Side-chain replacements in a nanobody directed at a Bacillota acyl carrier protein

The target, an acyl carrier protein from Bacillota, had the sequence MVLNKVIYLLAEILGVDNEDINEKTEFTEEYGISSIDVAKLIIAVEEEFNIVIHDDKAAFFRSVGDMVDYIRDYYI

The starting nanobody had the sequence DVQLQASGGGSVQAGGSLRLSCVASQNIFELVIAGWYRQVPGSQRERVALISDDRVSYAGSVEGRFTISRDNAKNSIYLQMNNLKPEDSAVYYCRAVVYGSYWGQGTQVTVSS

Folding the sequences together gives this model.
């Protein structure tokens, strides 16, 4: 559920198919994902899940999986 | 390591104006989404205004009264707040969104009726 929603949001930002993204997709320019793309994703995720990311370590999101793990831990 | 310092808060009467400033320790605002959030005790932070290279957005409750701006030469963003209302009273936090977020320490705004 969380993973699928994050994939959908990132795919819209990048203009790619959902199948092109998975939890191992890394936030790197080599894979066509810029820092502004990640910033847009963070804002979209906050709207989708009605949260605000306060954690200073959020600057360490390296992959889709890292972000999904953070969102799941937020609700616990 | 980036630090954001927010300032410009204070007490004003309803209808008054304040200008908030947020200065970054590094040149960070040029290539990020930046903005202002506010929080009253017992509530989560709410989005007030965002600015990026090509777009500015506002919460509906402040649209027409607040203006966000950016000065990359001074590593700063600003929030001009006009026609302030008591419901605008909150701690205001500046933010820079990158691979995560940097937050300012907050500045108190108090609007008296």
């Amino acid at each position: 559920m969380v993973l699928n929603k994050v994939i959908y949001l990132l795919a819209e930002i990048l203009g790619v198919d959902n199948e092109d993204i998975n939890e191992k997709t890394e936030f790197t320019e080599e894979y066509g994902i810029s820092s502004i793309d990640v910033a847009k994703l963070i804002i979209a995720v906050e709207e989708e899940f009605n949260i605000v990311i306060h954690d200073d370590k959020a600057a360490f999101f390296r992959s889709v999986g890292d972000m999904v793990d953070y969102i799941r831990d937020y609700y616990i | 390591d980036v630090q954001l310092q927010a300032s410009g808060g204070g007490s004003v009467q309803a209808g008054g104006s304040l200008r908030l400033s947020c200065v970054a320790s590094q040149n960070i605002f040029e290539l990020v989404i930046a903005g202002w959030y506010r929080q009253v005790p017992g509530s989560q932070r709410e989005r007030v205004a965002l600015i990026s290279d090509d777009r500015v957005s506002y919460a509906g409750s402040v649209e027409g009264r607040f203006t966000i701006s950016r000065d990359n030469a001074k590593n700063s963003i600003y929030l001009q707040m006009n026609n302030l209302k008591p419901e605008d009273s909150a701690v205001y936090y500046c933010r820079a969104v990158v691979y995560g977020s940097y937050w300012g320490q907050g500045t108190q705004v108090t609007v008296s009726s």

Both chains are numbered sequentially, without an antibody numbering scheme. The site comprised a helical stretch of the target from S35 to E47, with hydrophobic residues (I36, V38, A39, I42, I43) beside charged ones (K40, E46, E47), and the loops on either side. Every structure was computed, and each effect on binding reflects a prediction model's assessment of the interface rather than a measurement. Each design was made from, and compared with, the best so far, here called the incumbent. All replacements were in the nanobody.

(1) The CDR1 replacement E30D was predicted to leave binding essentially unchanged. Neither glutamate nor the shorter aspartate touched the target consistently, which probably explained the indifference. Elsewhere, nanobody I33 shifted from target I36 to I43, and framework Y37 met target V52. The starting design remained the incumbent.

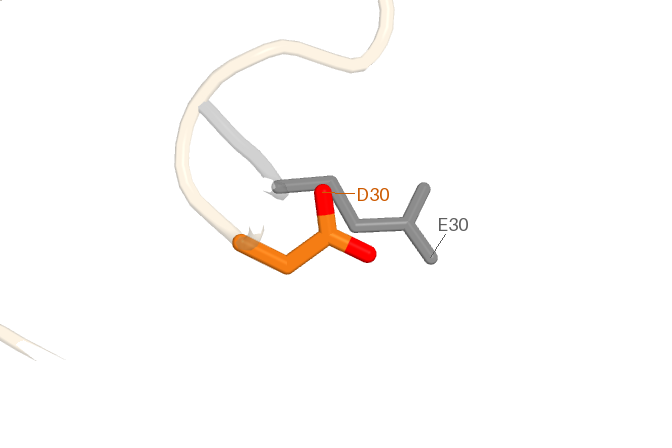
E30D, with no target residue near enough to draw; close-ups show old side chains in gray, new ones in orange and target residues in blue. Here and below, any dashes link polar atoms that lie close in one sampled model; some don't hold up in repeat predictions, and the text doesn't count them.

(2) R95Y, in CDR3, was predicted to impair binding severely and was discarded. The arginine had formed a salt bridge with target E46, which neutral tyrosine could not reproduce. The variant had no reliable placement on the target, suggesting that the charge pair helped anchor the complex.

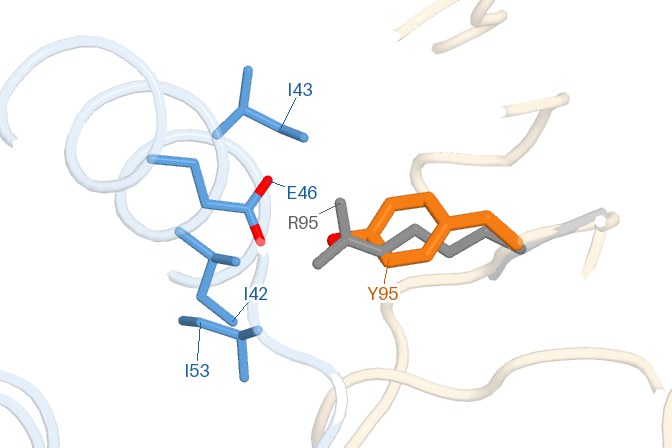
R95Y overlaid on the earlier pose, with target I42, I43, E46 and I53.

(3) With I33V in CDR1 and V98Y and Y99W in CDR3, the nanobody was about as likely to bind as before, by the model. W99 kept the tyrosine's contacts with target F27, S35 and V38 and added S34 and F60. Y98 rested against target S35, whereas valine had made a backbone hydrogen bond with A39. V33 exchanged target I36 for I43, and nanobody R47 stopped packing against target E47. Gains and losses may have cancelled, and the incumbent stood.

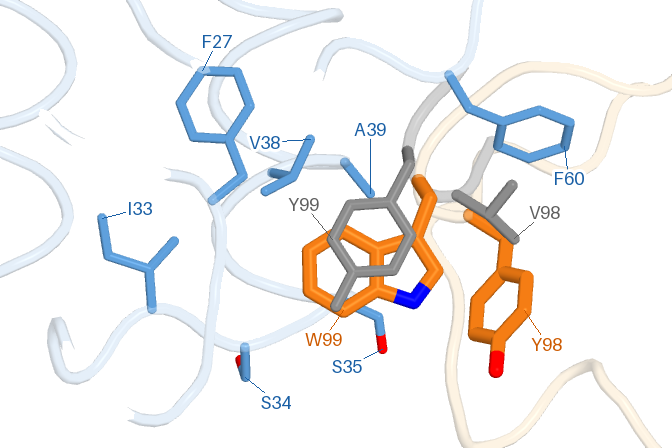
Y99W and V98Y, with target residues including F27, S35, V38 and F60.

(4) G100S, in CDR3, was expected to hurt binding greatly. The glycine had only grazed target I42 and A59, yet with serine the model could not position the nanobody confidently. The loop may have needed glycine's small size or its unusual backbone freedom. Serine was not kept.

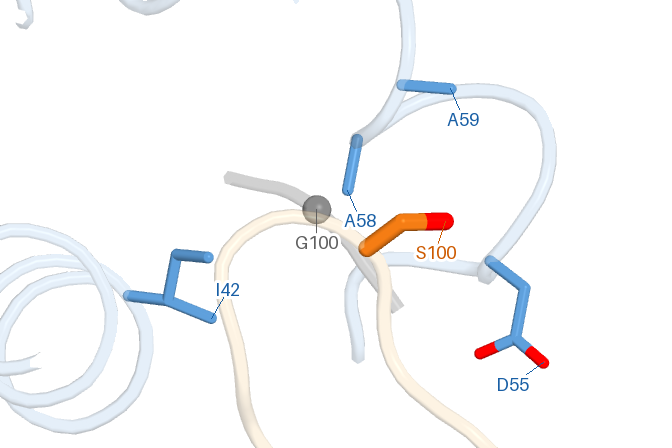
G100S, with target I42, D55, A58 and A59.

(5) At the same position, G100D was predicted to diminish binding sharply and was dropped. Glycine's light contact with target I42 and A59 again gave way to an uncertain pose. A carboxylate would suit these hydrophobic neighbors poorly, although the serine result suggested that charge was not the whole explanation.

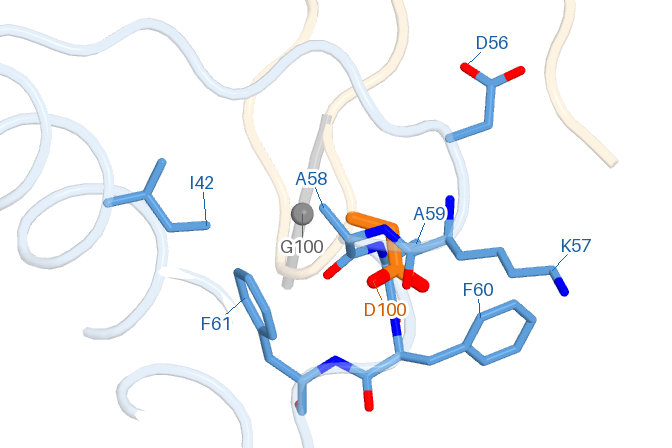
G100D superimposed on the earlier pose, with target residues including I42, D56, A59 and F60.

(6) The CDR2 replacement L50Y made the nanobody less likely to bind, by the model. Leucine had lain against target I43, a pairing of two aliphatic side chains. The longer, rigid tyrosine may have fitted that spot badly, but no dependable pose emerged to show how. Leucine stayed.

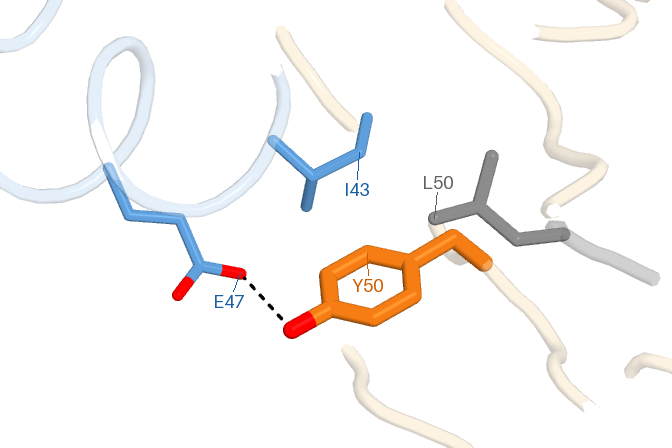
L50Y, with target I43 and E47.

(7) V32T in CDR1, combined with V97M and Y102F in CDR3, was predicted to impair binding heavily. In the incumbent, V32 brushed target I36, V97 sat against A39 and I42, and Y102 had no persistent partner. The variant could not be placed with confidence, and no replacement could be blamed individually. None was carried forward.

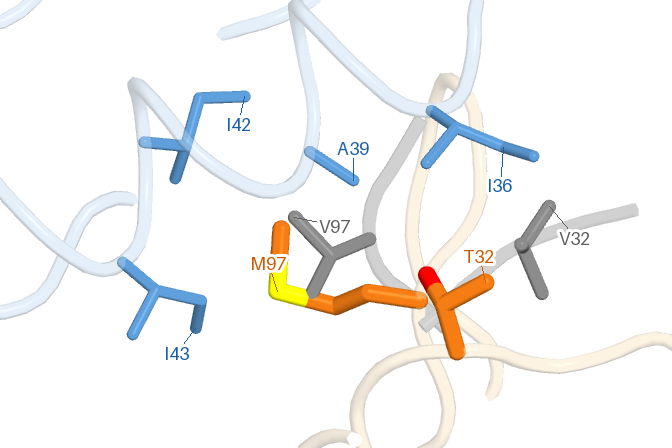
V97M and V32T, with target I36, A39, I42 and I43.

(8) Together, the CDR3 replacements R95F, Y99I and G100F were expected to hurt binding badly. They removed the charge that paired with target E46, took away the ring lying against F27, S35 and V38, and put a bulky group where glycine had skirted I42 and A59. Any of these might account for the unresolved pose, and the set was rejected.

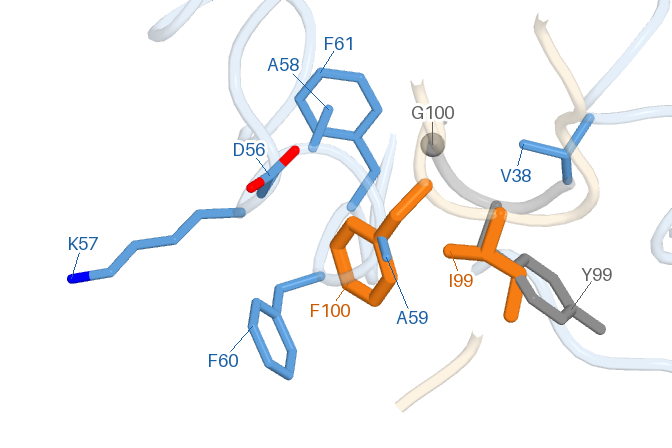
Y99I and G100F laid over the earlier pose, with target residues including V38, A59 and F60.

(9) The CDR3 replacements V97L, V98Y and Y99W were predicted to boost binding greatly, and this design became the incumbent. L97 retained target A39 and I42 and also reached I43, plausibly covering the hydrophobic helix face more fully. Y98 leaned on target S35 in place of valine's backbone bond to A39. The broad indole of W99 kept target F27, S35 and V38 and added T28, E29, I33, S34 and F60. Nanobody Y37 also met target V52, and R95 gained a hydrogen bond to the target backbone at I53. Design 3 had shared Y98 and W99 but carried valine at both 33 and 97, so the difference could not be assigned to L97 alone.

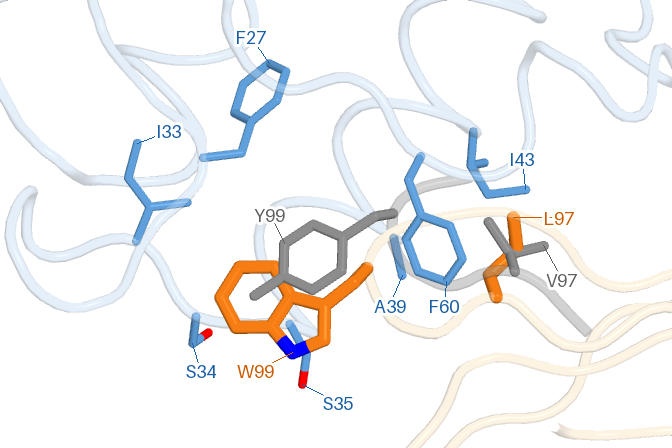
Y99W and V97L, with target residues including F27, S35, A39, I43 and F60.

(10) A34M, in CDR1, was expected to help binding and was adopted. Neither alanine nor methionine had a steady partner on the target, and nanobody W99 lost its contact with target F27, so the contacts did not explain the gain. An effect on the nanobody's internal packing was conceivable.

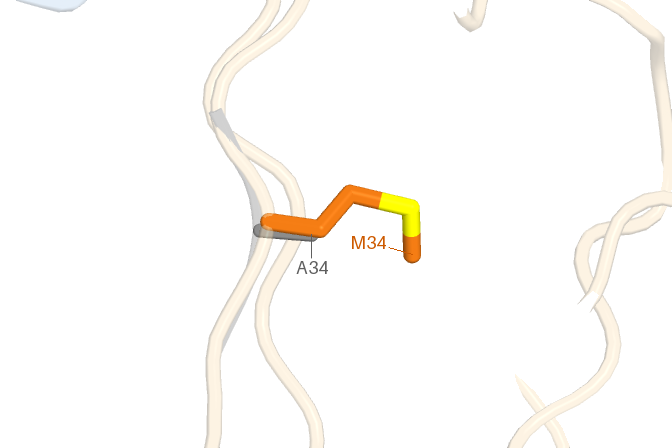
A34M, with no target residue close enough to be shown.

(11) The model judged the nanobody less likely to bind with G100V in CDR3. Glycine had lightly touched target I42, A59 and F60, whereas valine pressed against A59. Nanobody S101 lost the backbone hydrogen bond it had by then formed with target A59, and Y102 lost target F60. The branched side chain appeared to displace its neighbors in the loop, and glycine was retained.

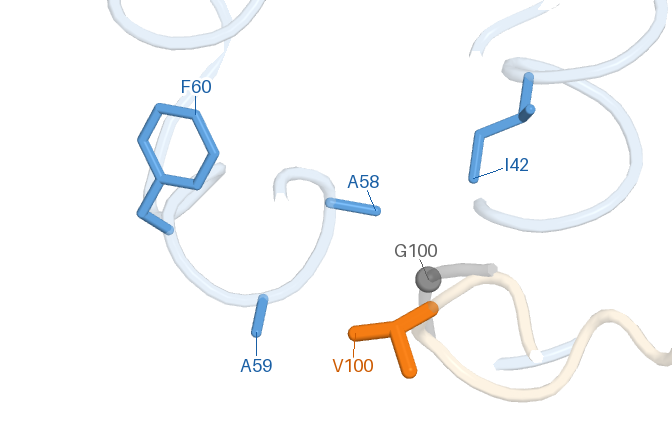
G100V, with target I42, A58, A59 and F60.

(12) Shortening a CDR1 side chain with V32A was predicted to improve binding, giving a new incumbent. Alanine, like valine, made only glancing contact with target I36, while nanobody W99 regained target F27. The smaller residue may have let the loops settle differently, but the local contacts offered no clear reason.

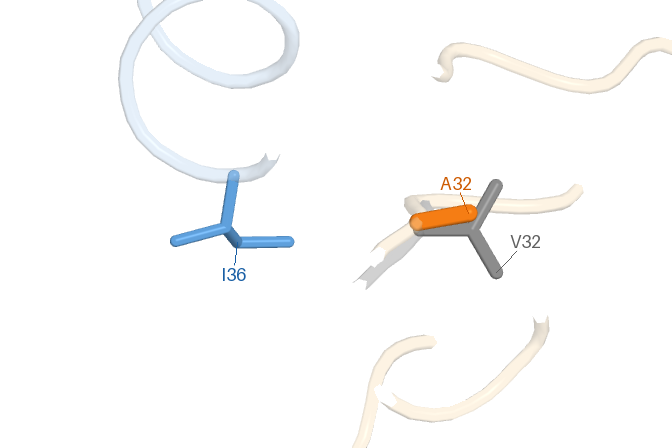
V32A, with target I36.

(13) G100Y, in CDR3, was predicted to diminish binding and was set aside. The tyrosine lay against target F60, where glycine had skimmed V38, I42, A59 and F60. Nanobody W99 lost target F27, and the backbone bond between S101 and target A59 disappeared. As with valine, a new side-chain contact seemed to come at the expense of the loop's close fit.

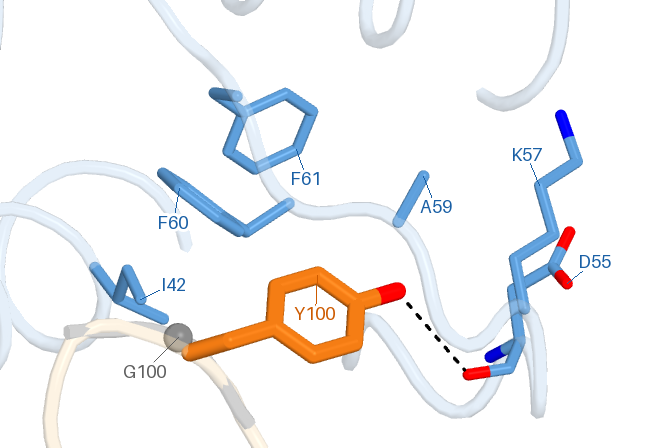
G100Y, with target residues including I42, A59, F60 and F61.

(14) A large impairment of binding was predicted for W99M in CDR3. Tryptophan had spanned target F27, T28, E29, S34, S35 and V38, of which methionine kept only S35. The backbone bond from nanobody S101 to target A59 was also lost. A slender, flexible chain apparently could not stand in for the broad ring, so tryptophan remained.

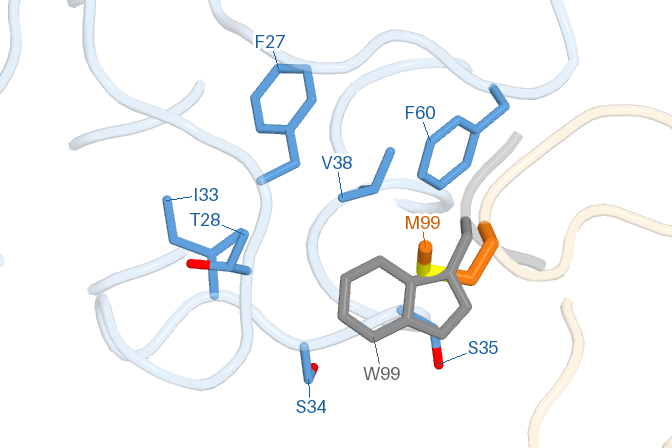
W99M, with target residues including F27, T28, S34, S35 and V38.

(15) S101R, also in CDR3, left the nanobody far less likely to bind, by the model, and was not retained. Serine had bonded to target A59 through its backbone, which arginine could in principle also do. The long, charged side chain may have been hard to accommodate so near the target, although the pose was too uncertain to confirm this.

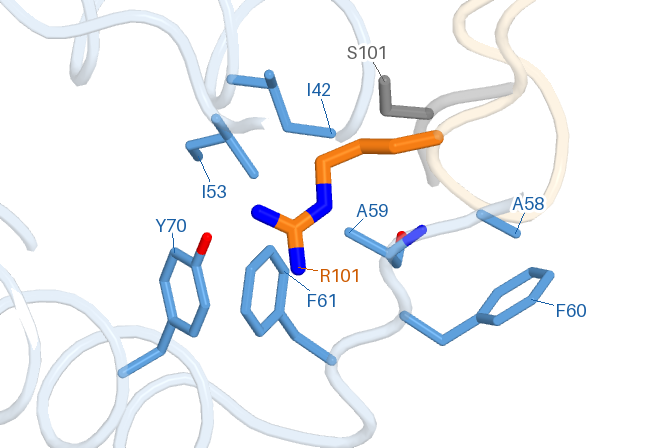
S101R placed on the earlier pose, with target residues including A58, A59, F60 and Y70.

(16) In CDR2, L50M was expected to hurt binding. Methionine only grazed target I43, against which leucine had packed. Nanobody R47 also lost that residue, and nanobody I33 moved from target I36 to I43. Hydrophobicity alone thus seemed insufficient without leucine's branched shape, and the incumbent was unchanged.

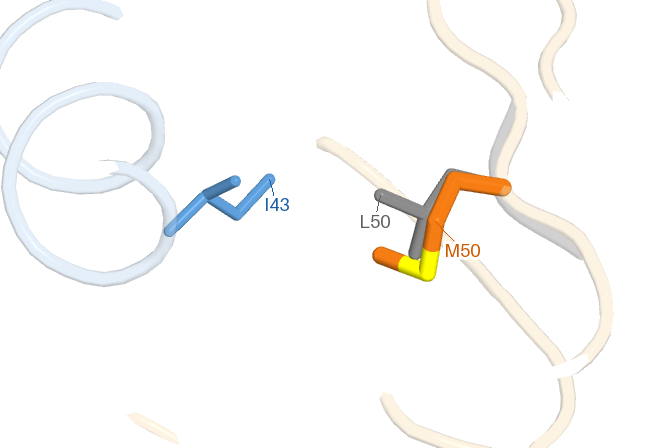
L50M, with target I43.

(17) I33V in CDR1, with L97Y and W99N in CDR3, was predicted to diminish binding drastically. Nanobody I33 had contacted target I36, A39 and K40, L97 had covered A39, I42 and I43, and W99 had spread over the patch around F27 and V38. No credible pose was found. Trading tryptophan for small, polar asparagine was a plausible cause, given design 14, but was not isolated. All three were discarded.

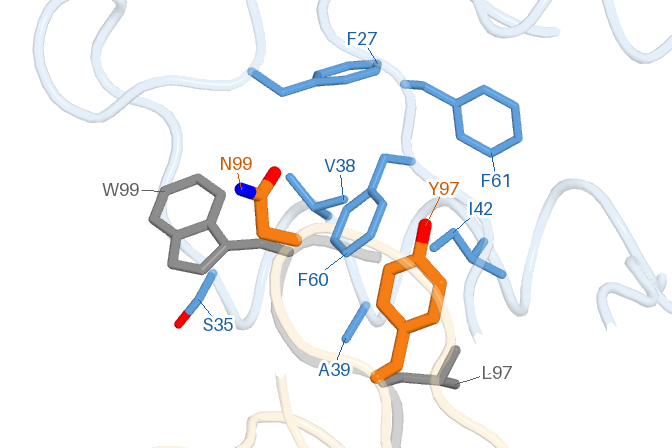
W99N and L97Y overlaid on the earlier pose, with target residues including F27, V38, A39 and I42.

(18) On its own, the CDR1 replacement I33V was predicted to impair binding and was rejected. The shorter valine kept target A39 and met I43 but gave up I36 and K40. Nanobody R47 lost both its contact with target I43 and its salt bridge with E46. Isoleucine's extra carbon may have helped seat the helix, and its absence might also have held back design 3.

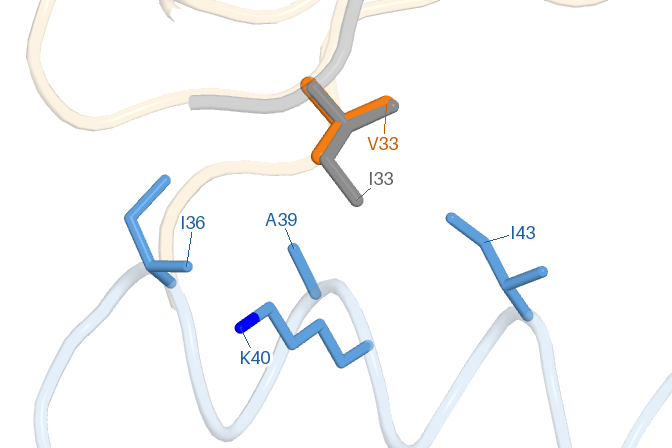
I33V, with target I36, A39, K40 and I43.

(19) L50V, in CDR2, lowered the modelled likelihood of binding and was not kept. Valine scarcely reached target I43, leucine's partner. Nanobody I33 lost target I36, while R47 lost target I43 and the salt bridge with E46. Taken with tyrosine and methionine, this suggested that the position depended on both length and shape.

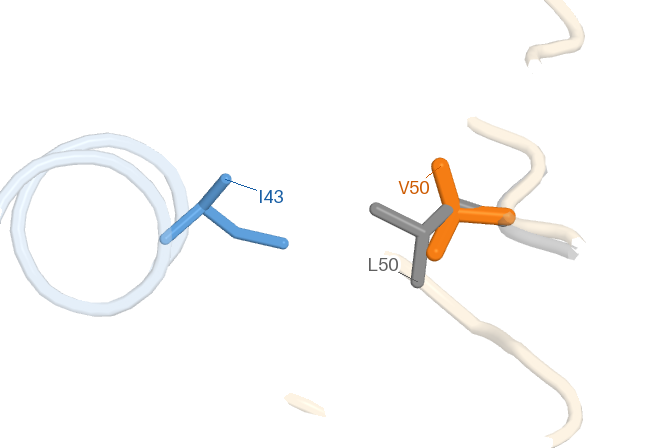
L50V, with target I43.

The best design overall was design 12, which carried V32A, A34M, V97L, V98Y and Y99W. It had a confidently modelled interface and was predicted to bind far better than the starting nanobody. Its sequence was DVQLQASGGGSVQAGGSLRLSCVASQNIFELAIMGWYRQVPGSQRERVALISDDRVSYAGSVEGRFTISRDNAKNSIYLQMNNLKPEDSAVYYCRALYWGSYWGQGTQVTVSS

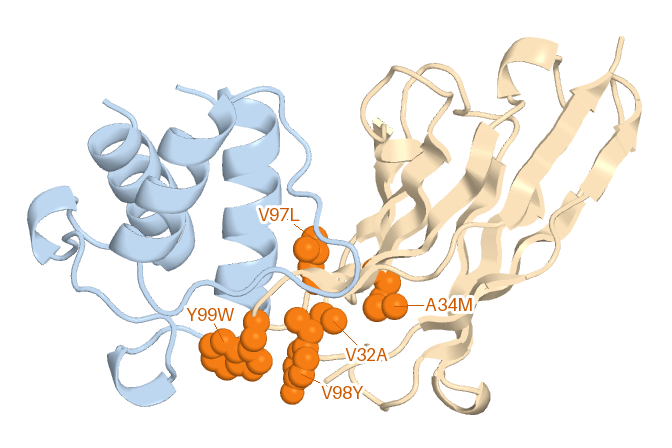
The final complex, with the target in pale blue, the nanobody in pale orange and side chains differing from the start as orange spheres.

For this target, the predictions favored aliphatic side chains along the helix: isoleucine at nanobody position 33 against target I36, A39 and K40, and leucines at 50 and 97 around target I43. They favored a broad aromatic at 99, with tryptophan covering the target patch around F27, S35 and V38. Leucine at 97, tyrosine at 98 and tryptophan at 99 were beneficial as a set, and alanine at 32 and methionine at 34 were preferred for reasons the contacts left unclear.

The acidic end of the helix was matched by arginines, with R95 pairing with target E46 and R47 with E46 and E47, although only R95 was varied. Glycine at 100 and serine at 101 appeared to let CDR3 lie close enough for a backbone bond to target A59. The predictions argued against adding a side chain at 100, placing arginine at 101, exchanging R95 for an aromatic, giving up the ring at 99, shortening I33, or changing the size or shape of L50.